Side-chain swaps in a minibinder against a recombinase

The target was a recombinase, or possibly one domain of it. Its site comprised two helical stretches and a neighbouring loop, mixing aromatic and charged side chains. The binder was a helical protein of 79 residues. All structures and outcomes here were computed, and none was measured.

Target sequence: MAYEKLVTSVDDLHEISGYAHDHFEQGGGPLKVRITNSGKRSLSQNSLMWKWLTEIAEQTKEKGYGSYDSEDMHEYFKDKFCTDKALTIGKTTIQVKSTKKLDKGEMTFYMNQIHQWAVNAGFRLSMPEDSEYMKLMQSQNM

Starting binder: MSPEDRARLEEERRQLRRENPDLFRQFDRALADRDYPAAVQIAAELGDRAANSGGKFPREIHRDLLNLILDAVEAEANQ

Structure prediction before any mutation:
């Protein structure tokens, strides 16, 4: 059975290192390590984005700015900040806005714009210290 | 959304504005006065009128008005 781990943060590297250590401590033979670029944003970015959309929707209602759910906020921010991507269906090419089509860097930039909007408009967003978003934000500020 | 649906939505928006000029003036004034609760109530009334007109896109029209309120909130905070 092959060991497989989706790496979304530096902390996941510690789990991989632990696996290799245990393998050799048990007298295991040589390991072949395959690392491939997922090419897609991590689950932790997506999870935090949806948490933010929910938090903004709830605060919008509390502040009296209207009744939104997280899907309404998703559409609002996609229209404002999400870059267009080309989608080809047969001979037709259309422009679509989809956060699922963003790579990690594009997703970070998109989430930065939501965060800036929220700060400017007086909203509070959760900022988990160990989230992939926070780690990528810190690396971009260097 | 198909090009035909987008054109229909835009026509439904224009028709609502033509039929309700005073409510749209009140909406714009509420935004200018930063009276967001009033703007929300006027947007709800316009949404109801869009639904009662039998158009295809009353929910989208109501959401567009609420989006204008959010835009105004963000713009005020940036002053």

At the start, the binder's fourth helix lay against target Y65, Y68, D72, M73, Y76, K80, W117 and N120, while its third helix met the loop at target Y65 and G66. Each trial applied swaps to the parent, meaning the best design so far, and was compared with it.

Trial 1. The swaps were N67H/V73I. Binder N67 had hydrogen-bonded to target Y68 and touched Y76, while binder V73 rested on target Y65. In the prediction, the pair seemed not to matter for binding, and the parent stayed. Histidine met target Y76 and D79 but gave up the hydrogen bonds, and isoleucine still touched target Y65. Contacts gained at target N120 and A121 may have offset losses that included the salt bridge from binder R63 to target D72.

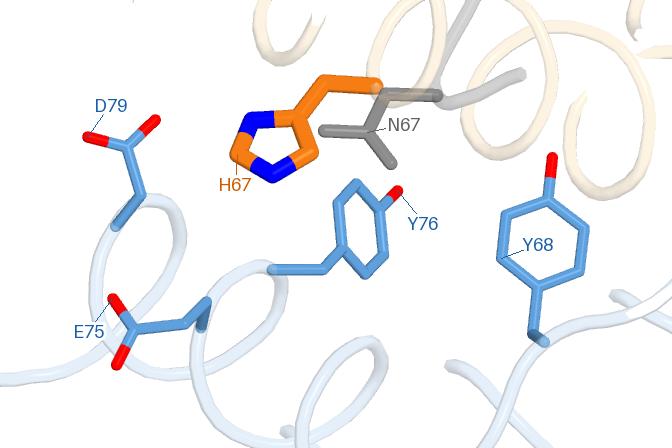
N67H near target Y68, E75, Y76 and D79, with the old side chain gray, the new one orange and target residues blue. Only one of the repeated predictions is pictured each time, with dashes for its possible hydrogen bonds; only those that persist from model to model count as bonds in the text.

Trial 2. In V40L/D71S, binder V40 had lain against target Y65 and G66, while binder D71 hydrogen-bonded to target Y76 and formed a salt bridge with K80. The predicted interaction was greatly weakened. The variant could not be placed reliably on the target. Serine has no charge to pair with lysine, a plausible cost, though the leucine may have contributed.

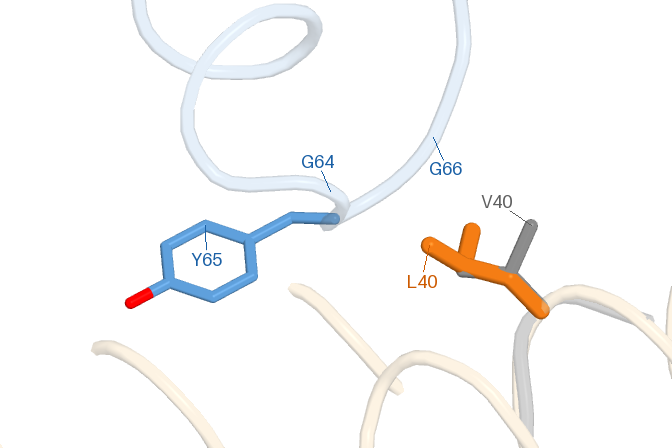
V40L laid onto the parent's pose, near target G64, Y65 and G66.

Trial 3. Next came P37L/V73W/N78E. Binder P37 had grazed target G64, V73 touched target Y65, and N78 hydrogen-bonded to target N120. Modelled recognition was far poorer than in the parent. No dependable binding arrangement emerged. Tryptophan was perhaps too bulky for the valine's space, but the three swaps could not be separated.

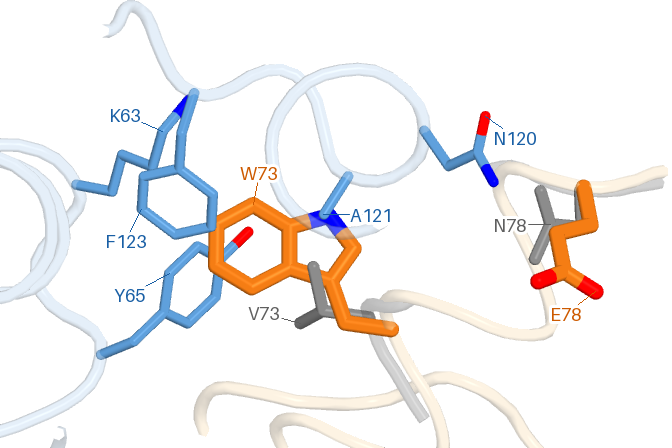
V73W/N78E near target Y65, N120 and A121.

Trial 4. Y36M/P37Y changed binder Y36, which leaned on target Y65, and P37, at the fringe of target G64. Predicted binding deteriorated. Methionine still reached target Y65, while the new tyrosine found no lasting partner. Losing an aromatic pairing or proline's rigidity might have been responsible.

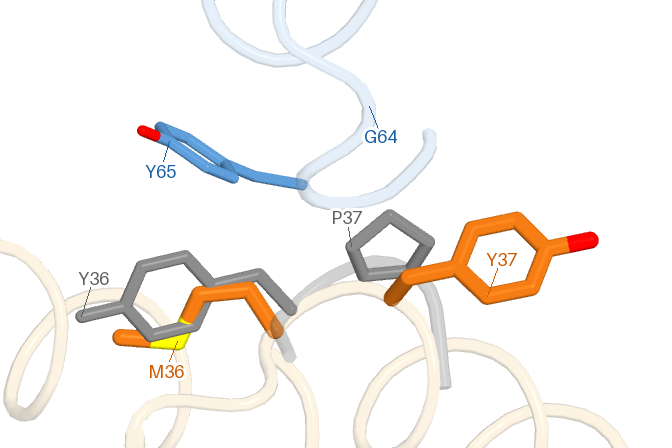
Y36M/P37Y near target G64 and Y65.

Trial 5. H62I/N67F replaced binder H62, which had no regular target contact, and N67, the hydrogen-bond partner of target Y68. The predicted call was greatly enhanced binding, and this variant became the parent. Phenylalanine lay against target Y68, D72, E75 and Y76, while isoleucine stayed clear of the target. Burying a nonpolar ring beside the tyrosines probably outweighed the loss of the hydrogen bonds and of binder R63's salt bridge. Neither swap was tested alone, however.

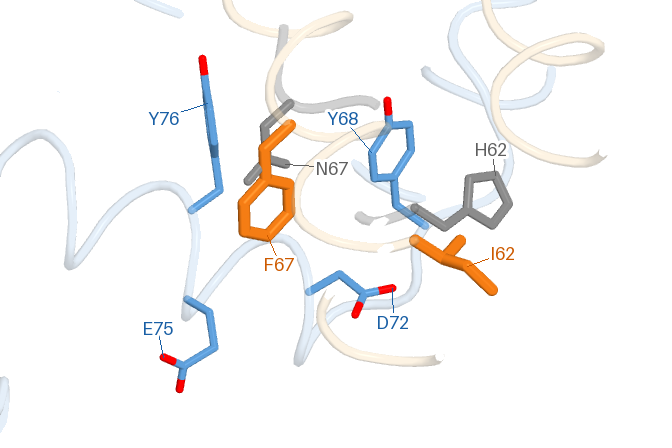
H62I/N67F near target Y68, D72, E75 and Y76.

Trial 6. The swaps were V73Y/E74D/A77Y. In the new parent, binder V73 touched target Y65, E74 paired with target K80 and lay on W117, and A77 sat against target N120. Together they were a major setback for predicted binding. The model found no convincing placement. Two large rings may have crowded the interface, and aspartate, although still acidic, may have lacked glutamate's reach.

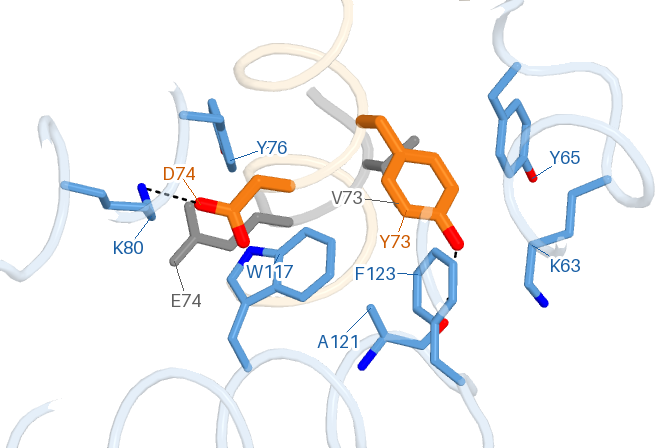
V73Y/E74D near target Y65, K80 and W117.

Trial 7. E74P/N78D altered binder E74, the partner of target K80 and W117, and N78, which hydrogen-bonded to target N120. The pair seemed to hurt modelled binding badly. Proline touched target W117 and A121 but formed no salt bridge, and aspartate only brushed target N120. Proline also lacks the backbone NH that a helix uses, so it may have strained this segment.

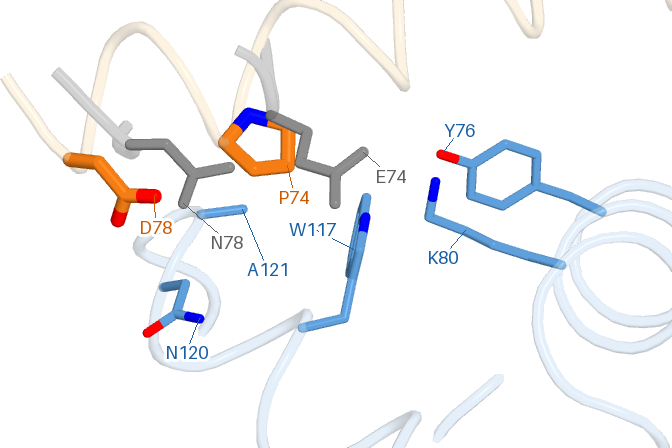
E74P/N78D near target K80, W117, N120 and A121.

Trial 8. Q15I/V73I changed binder Q15, away from the interface, and V73, beside target Y65. The computed interaction was weakened. Residue 15 remained out of contact and I73 kept target Y65. Binder E74, however, traded its salt bridge for contacts with target N120 and A121, and binder F67 lost target D72. E74 had also reached N120 in trial 1, suggesting that the extra carbon at position 73 nudged the helix.

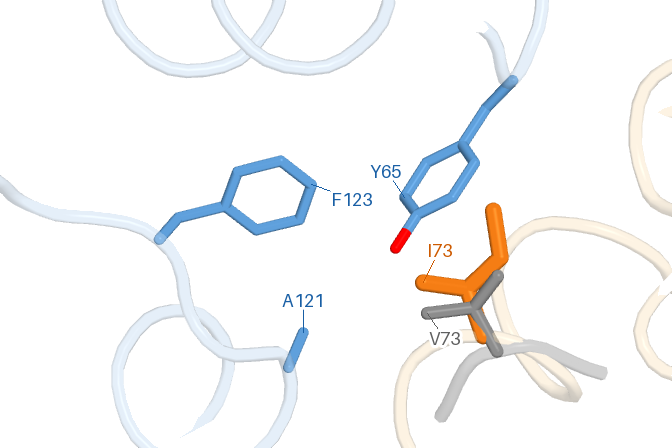
V73I near target Y65, A121 and F123.

Trial 9. In L66V/E74Q/A77P, binder L66 had met target Y68 through packing and a backbone hydrogen bond, E74 engaged target K80 and W117, and A77 touched target N120. Predicted recognition was much poorer than in the parent. Valine kept the packing without the hydrogen bond, and proline hardly reached target N120. Glutamine touched target W117, N120 and A121 but could form no salt bridge. The missing charge and a proline within the helix were both plausible causes.

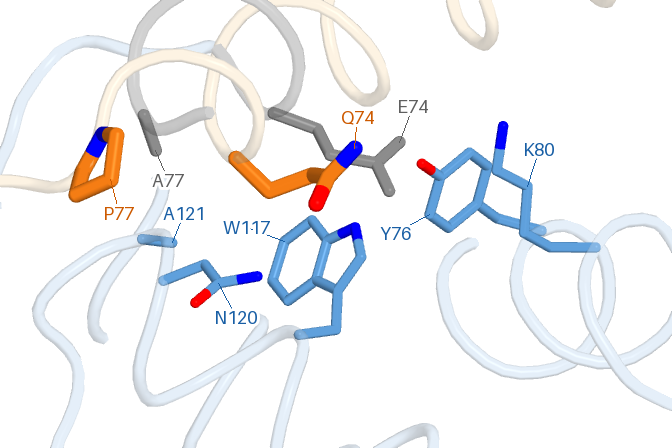
E74Q/A77P near target K80, W117, N120 and A121.

Trial 10. D28Y/G47A/L68F involved binder residues in the second, third and fourth helices, none in sustained contact with the target. Modelled binding deteriorated. The replacements made no such contact either, so the interface offered no explanation. An effect on the binder's own fold was possible.

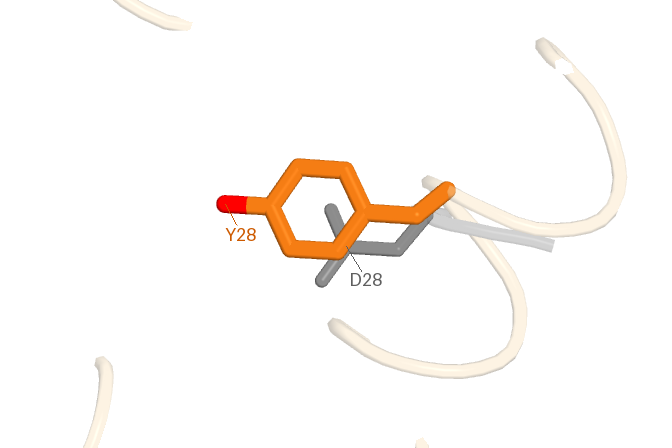
D28Y, with no target residue close enough to be drawn.

Trial 11. Next came F67W/D71K/A77L. Binder F67 had covered target Y68, D72, E75 and Y76, D71 held target Y76 and K80, and A77 met target N120. The predicted call was sharply reduced binding. The complex had no reliable geometry. Lysine put a positive charge where an acid had faced target K80, probably causing repulsion, so tryptophan could not be judged separately.

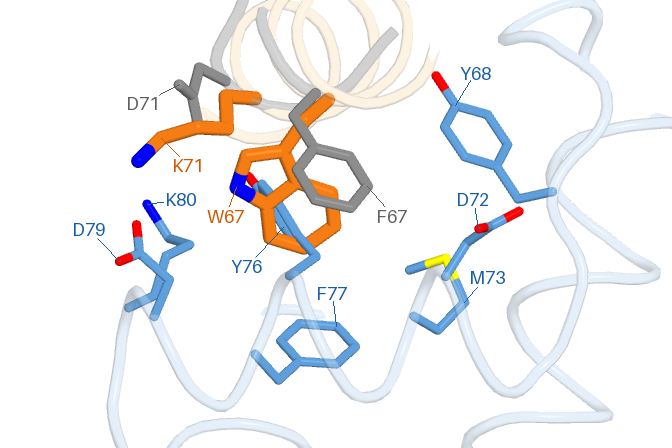
F67W/D71K laid onto the parent's pose, near target Y68, Y76, D79 and K80.

Trial 12. L66I/E74G/A77L changed binder L66 at target Y68, E74 at target K80 and W117, and A77 at target N120. The set was a setback for predicted binding. Isoleucine kept target Y68 without the hydrogen bond, leucine still touched target N120, and glycine's backbone hydrogen-bonded to that asparagine. Binder R63 gained a salt bridge to target D79, which apparently did not make up for losses that included the glutamate's contacts.

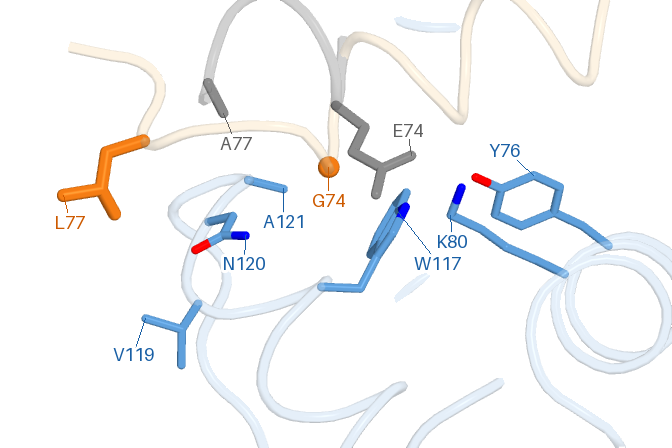
E74G/A77L near target K80, W117 and N120.

Trial 13. In V40L/E74A/N78R, binder V40 had touched target Y65 and G66, E74 engaged target K80 and W117, and N78 bonded to target N120. The swaps seemed to hurt computed binding. Alanine kept target W117 but not the salt bridge, and arginine found no consistent partner, so lost polar contacts were the likely cost. Leucine retained both loop contacts, hinting that D71S had been the greater problem in trial 2.

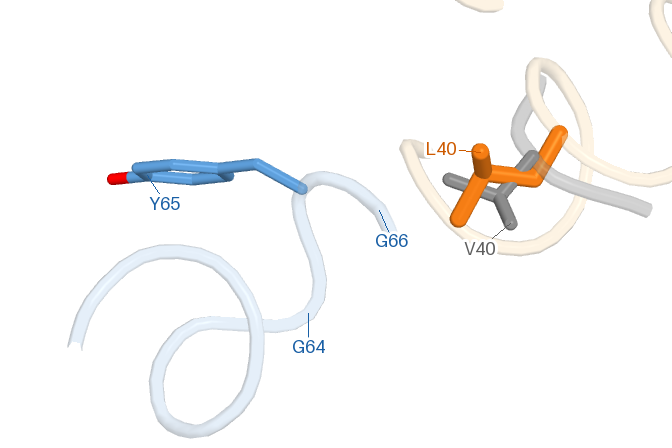
V40L near target G64, Y65 and G66.

Trial 14. E74I/A77W replaced binder E74, beside target K80 and W117, and A77, against target N120. The modelled interaction was greatly weakened. No trustworthy complex was obtained. Isoleucine removed the charge, and tryptophan may not have fitted where a methyl group already reached the target.

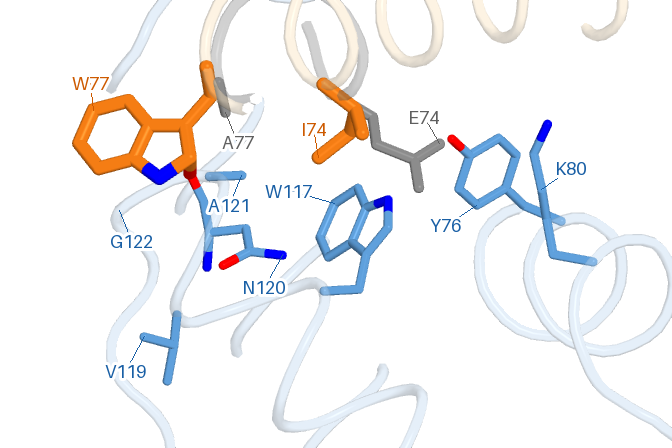
E74I/A77W near target K80, W117 and N120.

Trial 15. E10R/E11A/E76L replaced three binder glutamates, two in the first helix and one in the fourth, none with a persistent target contact. Predicted recognition improved, and this variant became the parent. The new residues also stayed off the target. Elsewhere, binder R63 regained its salt bridge with target D72 and binder A44 met target Y65. Binder Y36 lost target Y65, V40 lost target G66, and L66 lost its hydrogen bond. Less negative charge may have suited the target's acidic patch, though any effect was indirect and could not be assigned to one swap.

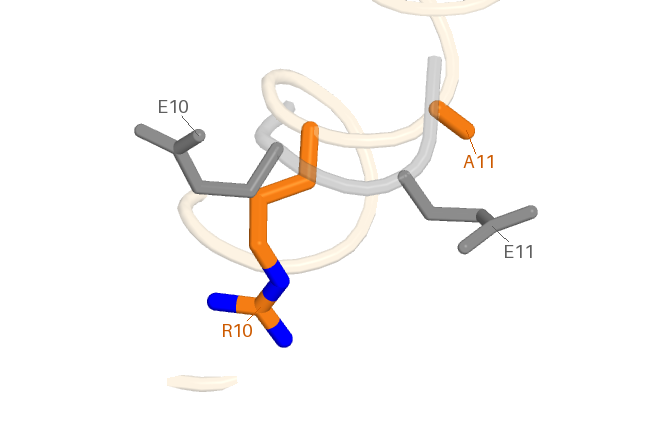
E10R/E11A, with no target residue close enough to be drawn.

Trial 16. The swaps were V40A/I69L/D71Y. Binder V40 had touched target Y65, I69 lay against target Y65 and Y68, and D71 held target Y76 and K80. Predicted binding deteriorated steeply. The binder's position became uncertain, as with each earlier replacement of D71. Losing that acid was a likely cause, perhaps compounded by altered packing around target Y65.

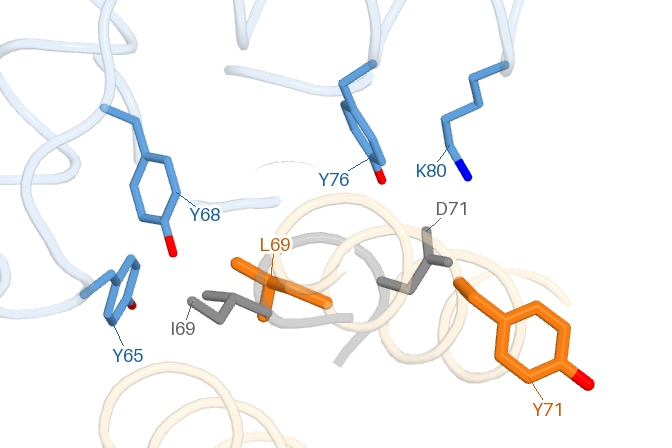
I69L/D71Y laid onto the parent's pose, near target Y65, Y68, Y76 and K80.

Trial 17. In I62Q/L70E/A77R, binder I62 had skimmed target Y68, L70 nestled against target Y76 and W117, and A77 touched target N120. The predicted call was greatly reduced binding. The model settled on no credible arrangement. Burying glutamate against aromatic rings would be costly, and arginine may have crowded position 77.

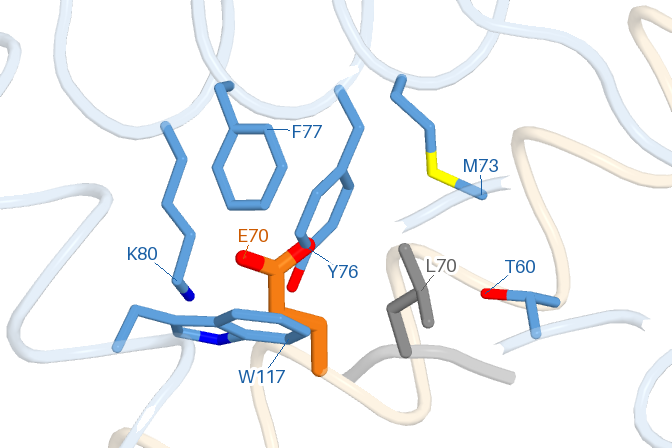
L70E laid onto the parent's pose, near target M73, Y76 and W117.

Trial 18. L70T/V73L/E74I changed binder L70 at target Y76 and W117, and V73 at target Y65. It also replaced binder E74, which paired with target K80 and both touched and hydrogen-bonded to W117. The combination was a large setback for predicted binding. It could not be positioned with confidence. Threonine probably underfilled the leucine's space, while isoleucine could supply neither of glutamate's polar bonds.

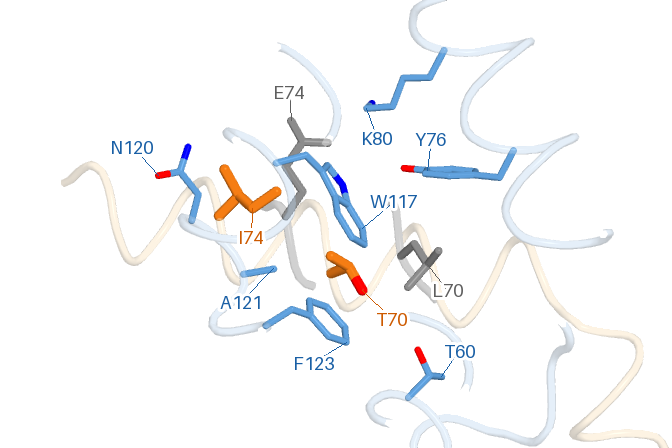
L70T/E74I near target Y76, K80 and W117.

The best design overall came from trial 15 and carried E10R/E11A/H62I/N67F/E76L. Its predicted binding was far better than the starting binder's, and its interface was modelled with confidence.

Final binder: MSPEDRARLRAERRQLRRENPDLFRQFDRALADRDYPAAVQIAAELGDRAANSGGKFPREIIRDLLFLILDAVEALANQ

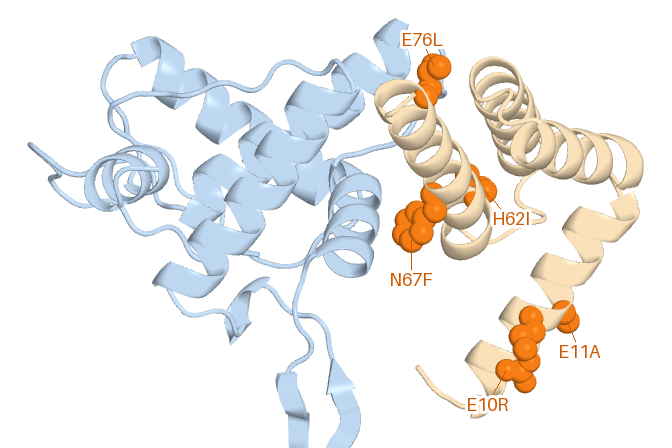
The final complex, with the target pale blue, the binder pale orange and side chains that differ from the start as orange spheres.

For this target, the predictions favored nonpolar packing on the aromatic residues, flanked by matched charges. Binder F67 and L70 covered target Y76, with L70 also reaching W117. Aliphatic binder residues V40, A44, L66, I69 and V73 lined target Y65 and Y68. Binder acids D71 and E74 paired with target K80 and hydrogen-bonded to target Y76 and W117, respectively. Binder arginines R59 and R63 paired with target D72, while small A77 and the amide of N78 met target N120.

Since swaps always came in groups, the cautions rest on recurring patterns. The predictions favored keeping both acids and N78, and avoiding polar residues at binder position 70, anything much larger than valine at 73, bulk at 77, and proline within the contact helix. Fewer acids away from the interface also accompanied better predicted binding.